Scientist: The target is a glycosyltransferase family 2 protein from Actinomycetes, possibly a single domain of it: MTEVADRVTVVMITHNRRAELERTLKHMTSLSDEAPIVLVDNASTDGTVEMVRDLFPEVRLLALSENLGGVARNRAVDIVTTPYVAFCDDDTRWQEGALSLGAARLDA

The starting antibody Fv, numbered sequentially along each chain, is: VH: EVQLVESGGGLVQPGGSLRLSCAASGYAISLYMTHWVRQAPGKGLEWVGYNRPYRGESNYNEKFKGRFTISSDKSKNTAYLQMNSLRAEDTAVYYCSRPRYFYTFYYWGQGTLVTVSS VL: DIQMTQSPSSLSASVGDRVTITCRASQALNKYLAWYQQKPGKAPKLLIYSSRVLQTGVPSRFSGSGSGTDFTLTISSLQPEDFATYYCQEDYDRATTFGQGTKVEIK

A model of the two together, with the target as the first chain:
């Protein structure tokens, strides 16, 4: 694992956005920083949970039974084991190296 | 690189107390969880608990609540396991560990042996 | 508390054999299960996390499968260095439990 993977966890929330989320996770899991990803699913009914379980086993999925909106982030923070958290939308595609730069600034 | 070194194990009588140390190098212990895992001779692994100094948080296996306390000292970059009211069944090798992917234990020390015997 | 039951408790096998170890949880874990290898006198070594994700540096003959309550560790072709004790561990929430272990011995 990279230095970023040891220091930053990405937290992402989704609801009924299966296709967009699949593209975003494909991008985010391909970054060389290899930061752990927590995905909180706000009770999707469009096959999102099944898709993530099948295609992205390295993503930690918290599948909620009801939509909690933004409060859902609190559920993810409880299990984060890295010192920093980066909150990310389910359509966000950070460029290579962005997490490394952000983490360095927080260490300063 | 990341290293964990346990110390403070030894022989102690039943009812006694002992404090184990987990000296960390290669990272700031105050920013991460430190877990303790023990293994009695010839037995399996048993999770003791953790301390997360940054959040002021600890959690313990129910079996040890009230007897064991996990803490840390930022200035010494060291975590501690305080064990009180020790019993023969507490005889074990005690490991400290820092997870890397959530609660999966990637970094381990080499362990320190605690023997509880009269 | 989540109970983790491994089977078998021990097995004997020859180099080249396919070895399968199972782990059963008392409640559904999704995929939040890890596998460890431990040799005598050594700390455990992480092999697999999230049921089937291979830790970097672990040989590809190791694989994991399962979700929910039933999980499997497979060694596709046993090597001499694979004789060890294997543990599963649930990584479901803010507490964790190990299985009792499975000792793999040379036949």
């Amino acid at each position: 694992m990279t230095e970023v993977a040891d220091r930053v966890t990405v937290v992402m929330i989704t609801h009924n956005r299966r296709a967009e989320l699949e593209r975003t996770l494909k991008h985010m899991t391909s970054l060389s920083d290899e930061a752990p990803i927590v995905l909180v699913d706000n009770a999707s009914t469009d096959g999102t949970v099944e898709m993530v379980r099948d295609l992205f086993p390295e993503v930690r999925l918290l599948a909620l039974s009801e939509n909690l909106g933004g409060v859902a982030r609190n559920r993810a923070v409880d299990i984060v084991t890295t010192p920093y958290v980066a909150f990310c939308d389910d359509d966000t595609r950070w460029q290579e190296g962005a997490l490394s730069l952000g983490a360095a600034r927080l260490d300063a | 690189e990341v290293q964990l070194v346990e110390s403070g194990g030894g022989l102690v009588q039943p009812g006694g107390s002992l404090r184990l140390s987990c000296a960390a190098s290669g990272y700031a212990i105050s920013l991460y969880m430190t877990h303790w895992v023990r293994q009695a001779p010839g037995k399996g692994l048993e999770w003791v608990g953790y301390n997360r100094p940054y959040r002021g948080e600890s959690n313990y296996n129910e079996k040890f609540k009230g007897r064991f306390t996990i803490s840390s000292d930022k200035s010494k970059n060291t975590a501690y396991l305080q064990m009180n009211s020790l019993r023969a069944e507490d005889t074990a090798v005690y490991y400290c560990s820092r997870p890397r992917y959530f609660y999966t234990f990637y970094y381990w020390g080499q362990g320190t042996l605690v023997t509880v015997s009269s | 508390d989540i109970q983790m039951t491994q089977s078998p408790s021990s097995l004997s096998a020859s180099v080249g054999d396919r070895v399968t170890i199972t782990c059963r949880a008392s409640q559904a874990l999704n995929k939040y299960l890890a596998w460890y290898q431990q040799k005598p006198g050594k700390a455990p070594k992480l092999l697999i996390y999230s049921s089937r994700v291979l830790q970097t540096g672990v040989p590809s003959r190791f694989s994991g499968s399962g979700s929910g309550t039933d999980f499997t560790l497979t060694i596709s072709s046993l090597q001499p260095e694979d004789f060890a004790t294997y543990y599963c561990q649930e990584d479901y929430d803010r507490a964790t439990t190990f299985g009792q272990g499975t000792k793999v011995e040379i036949k």

Colleague: All structures, and all verdicts on whether binding rises, falls or holds, are computed rather than measured.

Scientist: Is the design with light-chain N30D and Y32Q better, worse or tied with the start?

Colleague: Better, by prediction, so it becomes the working design. Light-chain D30 still rests against target R53 and adds a salt bridge. Light-chain Q32 stays against target R60 but loses tyrosine's hydrogen bond to the target L61 backbone. The charge pair plausibly helps, though neither replacement is isolated.

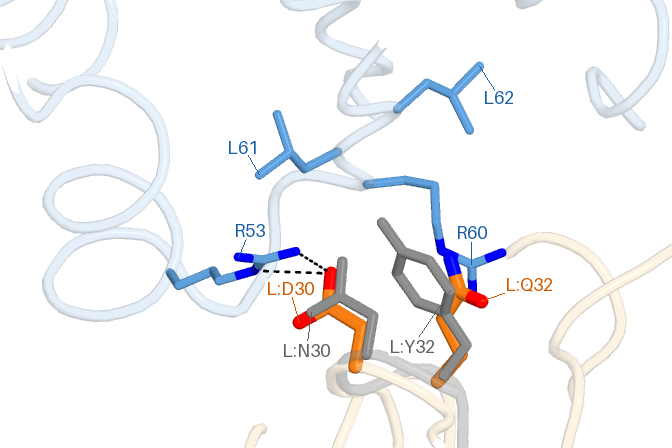
Light-chain N30D and Y32Q near target R53, R60 and L61, with old side chains gray, new ones orange and target residues blue. Dashes in these pictures mark polar contacts in a single prediction; the description keeps to bonds found in a majority of the models.

Scientist: Can heavy-chain R52F with F102Y out-bind the working design?

Colleague: No, it is predicted to fall far short. Heavy-chain 52 trades a hydrogen bond to the target V80 backbone for packing against T81. Heavy-chain 102 loses target P36, and light-chain D91 loses its salt bridge to target R60. Tyrosine's hydroxyl may suit this largely nonpolar patch poorly, but either replacement could be responsible.

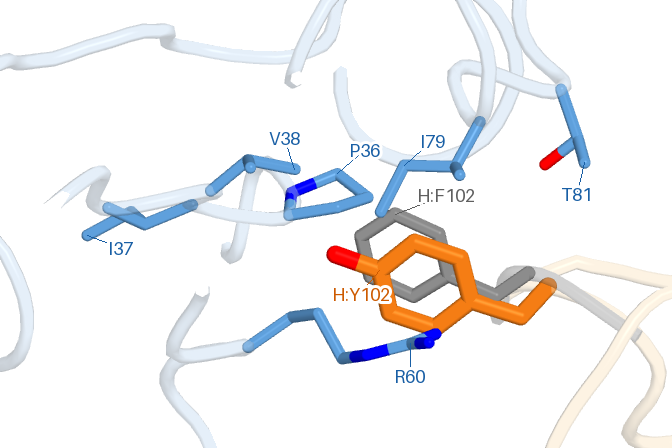
Heavy-chain F102Y near target P36, V38, R60 and I79.

Scientist: Explain what heavy-chain Y101S does to binding.

Colleague: It impairs predicted binding. Serine still touches target P36 but loses the hydrogen bond to the E58 backbone, while light-chain S50 loses one to target P57. A larger side chain may help hold this loop in place.

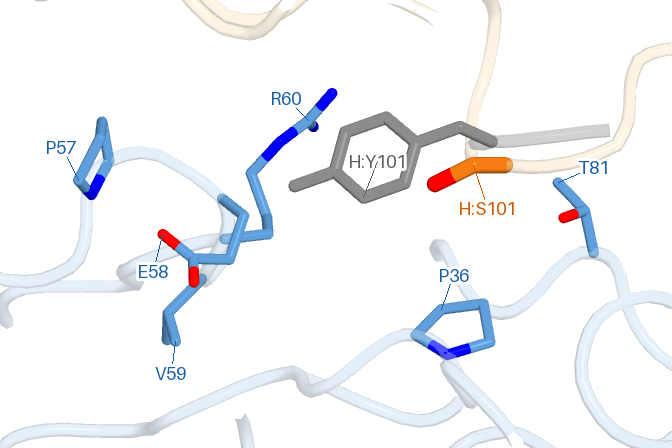
Heavy-chain Y101S near target P36, P57 and E58.

Scientist: Would heavy-chain R55Y with F102P loosen the antibody's grip?

Colleague: Yes, its modelled grip loosens greatly. Beforehand, heavy-chain R55 bonds to the target V77 backbone, and heavy-chain F102 lies against target P36, V38, R60 and I79. The new design cannot be placed reliably, so its contacts are unknown. Proline removes the aromatic ring and constrains the backbone, which may contribute.

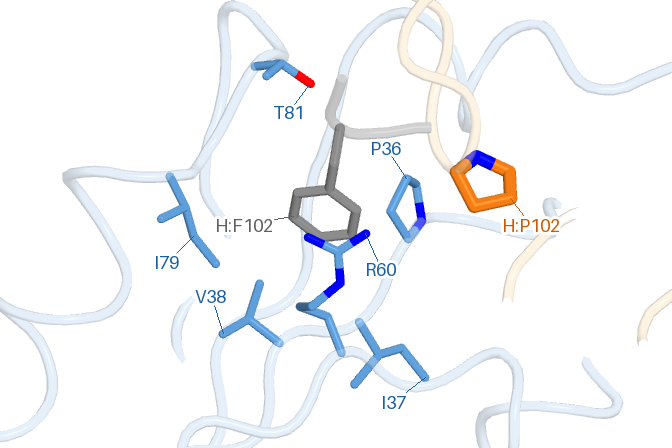
Heavy-chain F102P laid onto the earlier design's pose, near target P36, V38 and I79.

Scientist: What do heavy-chain R55D and Y101W do to binding?

Colleague: They weaken predicted binding. Heavy-chain D55 loses target V77, perhaps because aspartate is short and its side chain cannot donate a hydrogen bond to a backbone carbonyl. Heavy-chain W101 keeps the bond to target E58 but shifts from P36 to R60, which loses its salt bridge with light-chain D91. The blame cannot be divided.

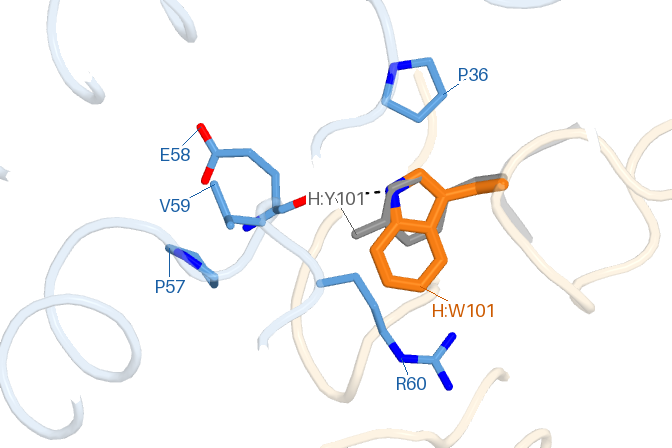
Heavy-chain Y101W near target P36, E58 and R60.

Scientist: Tighter or looser after heavy-chain Y103L and light-chain K31E?

Colleague: Neither, really, in the prediction, so the working design stays. Heavy-chain L103 lets go of target T81. Light-chain E31 loses bonds to the target P57 and V59 backbone and only grazes R53. New hydrogen bonds may compensate, from heavy-chain F102 to target T81 and from light-chain R52 to target R53.

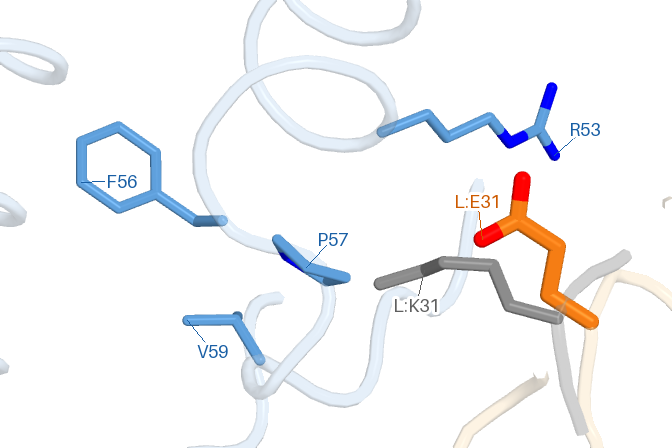
Light-chain K31E near target R53, P57 and V59.

Scientist: How would you tag heavy-chain Y54L: better, worse or tie?

Colleague: Better, as computed, and it is carried forward. Tyrosine only skims target V80, T81 and T82, whereas leucine settles against P83. Heavy-chain Y32 also gains packing on target D6, though light-chain D30 loses its packing on target R53. A compact nonpolar side chain seems to fit the proline ring better.

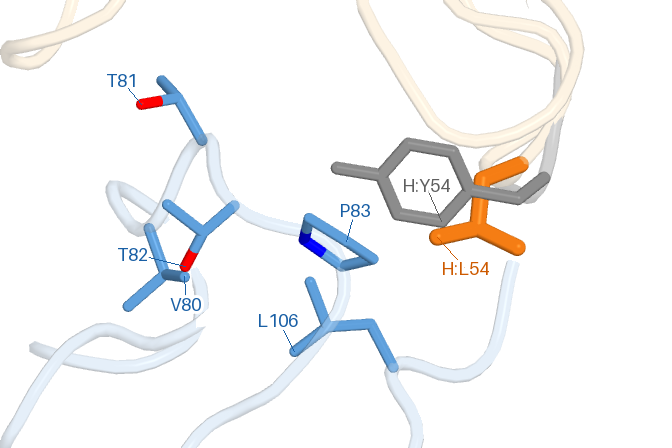
Heavy-chain Y54L near target V80, T81, T82 and P83.

Scientist: Can heavy-chain L31D, R52F and Y103F, plus light-chain K31N, out-bind the working design?

Colleague: Yes, they are predicted to, and all four are kept. Heavy-chain D31 retains target P83 and adds a salt bridge to R105. Heavy-chain F52 again swaps the target V80 bond for T81 packing. Heavy-chain F103 loses steady contact with target T81, and light-chain N31 leaves target R53 to brush P57.

The salt bridge is a plausible contributor, though not isolated. Since heavy-chain R52F is tolerated here, suspicion for the earlier large loss leans toward its partner, F102Y.

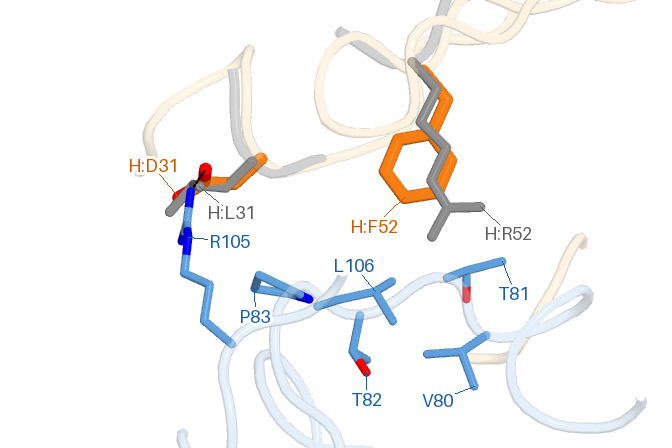
Heavy-chain R52F and L31D near target T81, P83 and R105.

Scientist: Explain the effect of heavy-chain Y101H with light-chain D91T.

Colleague: The pair enhances predicted binding and joins the working design. Histidine keeps the bond to the target E58 backbone but sheds packing on M1 and P36, while threonine gives up the salt bridge to target R60. Those losses don't explain a gain. However, heavy-chain F102 now also reaches target T9 and I37 and bonds through its backbone to T81, so the benefit may lie in seating that neighbour better.

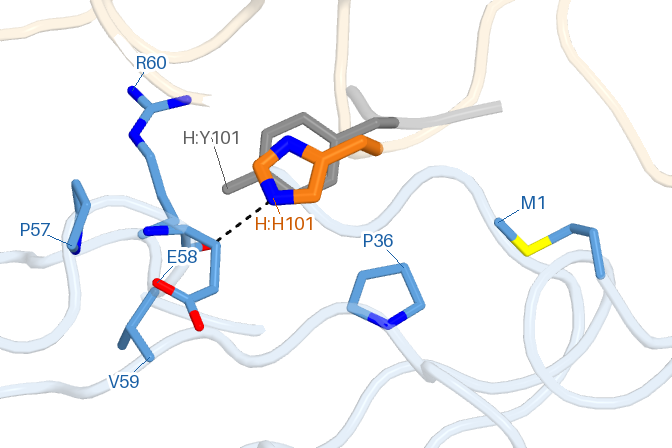
Heavy-chain Y101H near target M1, P36 and E58.

Scientist: If the light-chain V53G design were made, would it lose grip?

Colleague: Yes, its grip is expected to loosen. Valine lies against target P57 and E58, and glycine has no side chain to do so. Heavy-chain H101 also loses its bond to target E58, and heavy-chain F102 loses target I37, suggesting that valine supports the surrounding interface.

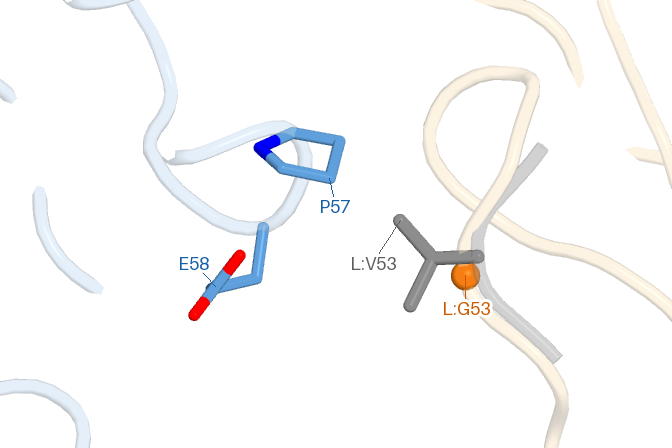
Light-chain V53G near target P57 and E58.

Scientist: What do heavy-chain R55K and light-chain S51A do?

Colleague: Nothing notable; predicted binding holds steady, and neither is kept. Lysine preserves the bond to the target V77 backbone, trading packing on D78 and A108 for bonds to the D78 and V80 backbone. Either long, positive donor seems to serve. Light-chain 51 makes no lasting contact before or after.

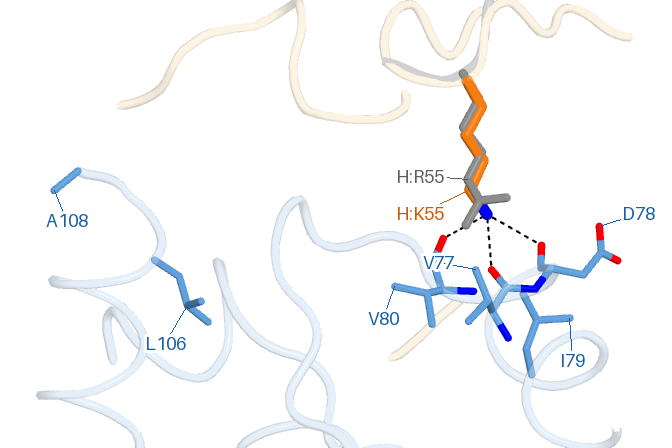
Heavy-chain R55K near target V77, D78 and V80.

Scientist: Tighter or looser after heavy-chain R98K and light-chain Y49R?

Colleague: Neither, as modelled, so the working design stands. Heavy-chain K98 preserves the salt bridge to target D6. Light-chain R49, in the framework, still leans on target E58 and adds a bond to its backbone. Heavy-chain H101 loses its own bond there, so the changes may cancel.

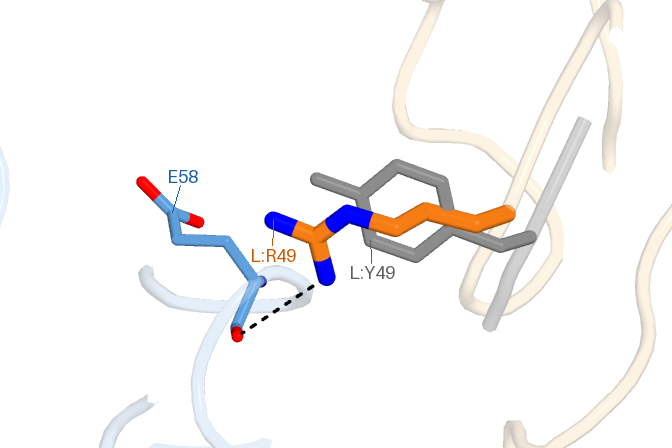
Light-chain Y49R beside target E58.

Scientist: Better, worse or tie for heavy-chain L54I with light-chain Y49R?

Colleague: A predicted tie, and neither is adopted. Isoleucine keeps target P83 and L106 and adds D107, but loses the backbone-to-backbone bond with A108. Light-chain R49 again takes over bonding to target E58 from heavy-chain H101. Both look like roughly even exchanges.

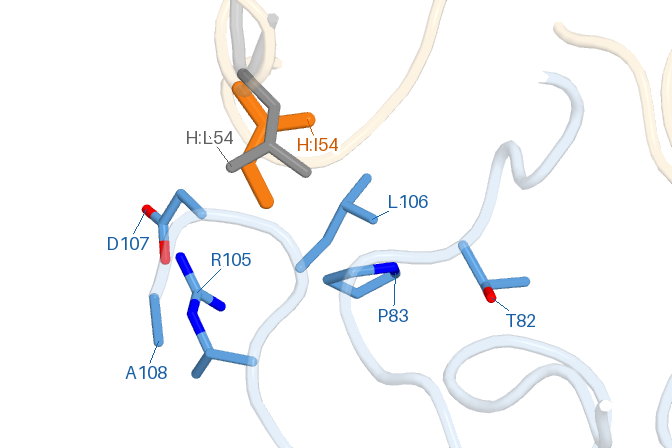
Heavy-chain L54I near target P83, L106, D107 and A108.

Scientist: Can heavy-chain D31E with F102A out-bind the working design?

Colleague: No, its computed binding falls short. Glutamate stays on target P83 and moves its salt bridge from R105 to R7. Alanine keeps the backbone bond to target T81 but loses all packing on T9, P36, I37, V38, R60 and I79. Vacating that patch is the likelier cause, though the replacements come together.

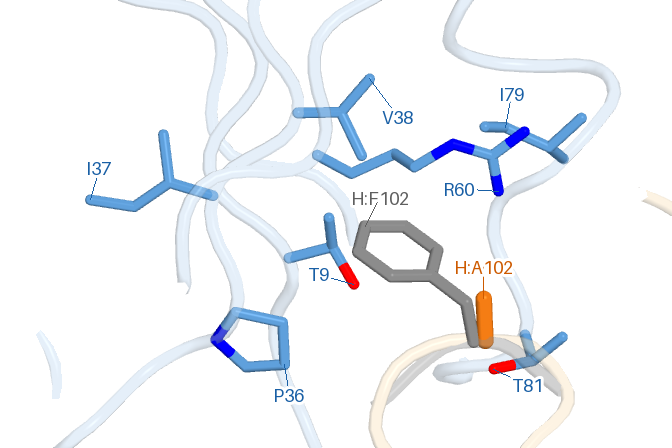
Heavy-chain F102A near target T9, P36, V38 and I79.

Scientist: Explain what heavy-chain H101Y and light-chain Q32Y do.

Colleague: They leave predicted binding about unchanged and are not kept. Heavy-chain Y101 retains the target E58 bond, adding packing on P36 and E58 and a bond to the R60 backbone. Light-chain Y32 swaps a hydrogen bond with target R60 for one to the L61 backbone. Restoring these tyrosines adds contacts without clear benefit, so contacts alone don't explain the tie.

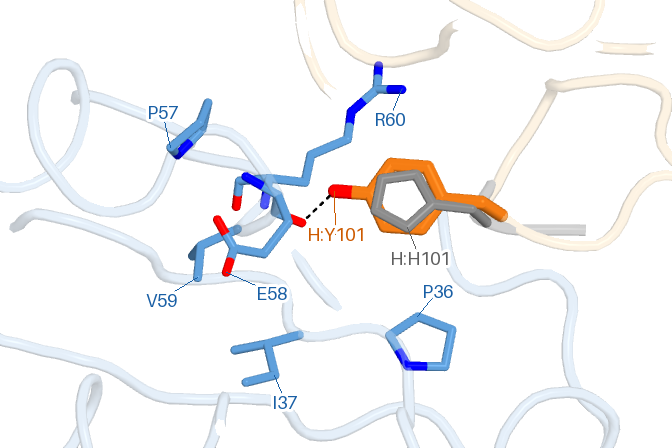
Heavy-chain H101Y near target P36, E58 and R60.

Scientist: Which design is best overall?

Colleague: The one with heavy-chain L31D, R52F, Y54L, Y101H and Y103F, and light-chain N30D, K31N, Y32Q and D91T. It is predicted to bind far better than the start, with a confidently modelled interface.

Its sequence is: VH: EVQLVESGGGLVQPGGSLRLSCAASGYAISDYMTHWVRQAPGKGLEWVGYNFPLRGESNYNEKFKGRFTISSDKSKNTAYLQMNSLRAEDTAVYYCSRPRHFFTFYYWGQGTLVTVSS VL: DIQMTQSPSSLSASVGDRVTITCRASQALDNQLAWYQQKPGKAPKLLIYSSRVLQTGVPSRFSGSGSGTDFTLTISSLQPEDFATYYCQETYDRATTFGQGTKVEIK

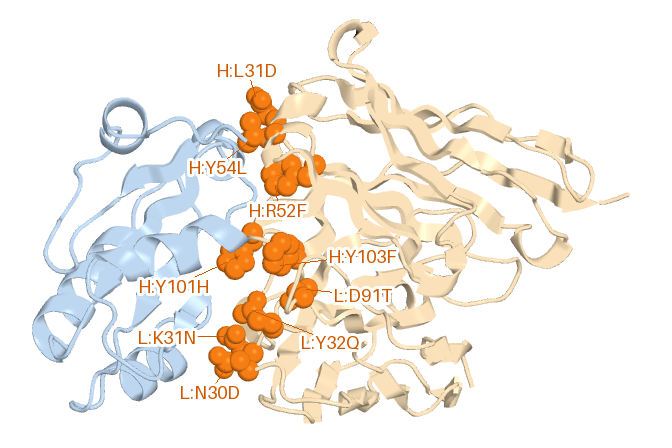
The final complex, with the target pale blue, the binder pale orange and side chains that differ from the start as orange spheres.

Scientist: What does this target want from a binder?

Colleague: The predictions favor phenylalanine at heavy-chain 102, against the patch around target P36, V38 and I79. They also favor branched nonpolar side chains: leucine or isoleucine at heavy-chain 54 against target P83, and valine at light-chain 53 against target P57 and E58.

Among polar contacts, the favored designs place aspartates at light-chain 30 and heavy-chain 31, opposite target R53 and R105 respectively. Arginine or lysine serves at heavy-chain 98 for target D6, and at heavy-chain 55 for the target V77 backbone. A hydrogen bond to the target E58 backbone also appears worth keeping, as with histidine or tyrosine at heavy-chain 101.

The predictions argue against serine at heavy-chain 101 and glycine at light-chain 53. They also disfavor tyrosine, proline or alanine at heavy-chain 102 and aspartate or tyrosine at heavy-chain 55, though that evidence comes only from paired replacements.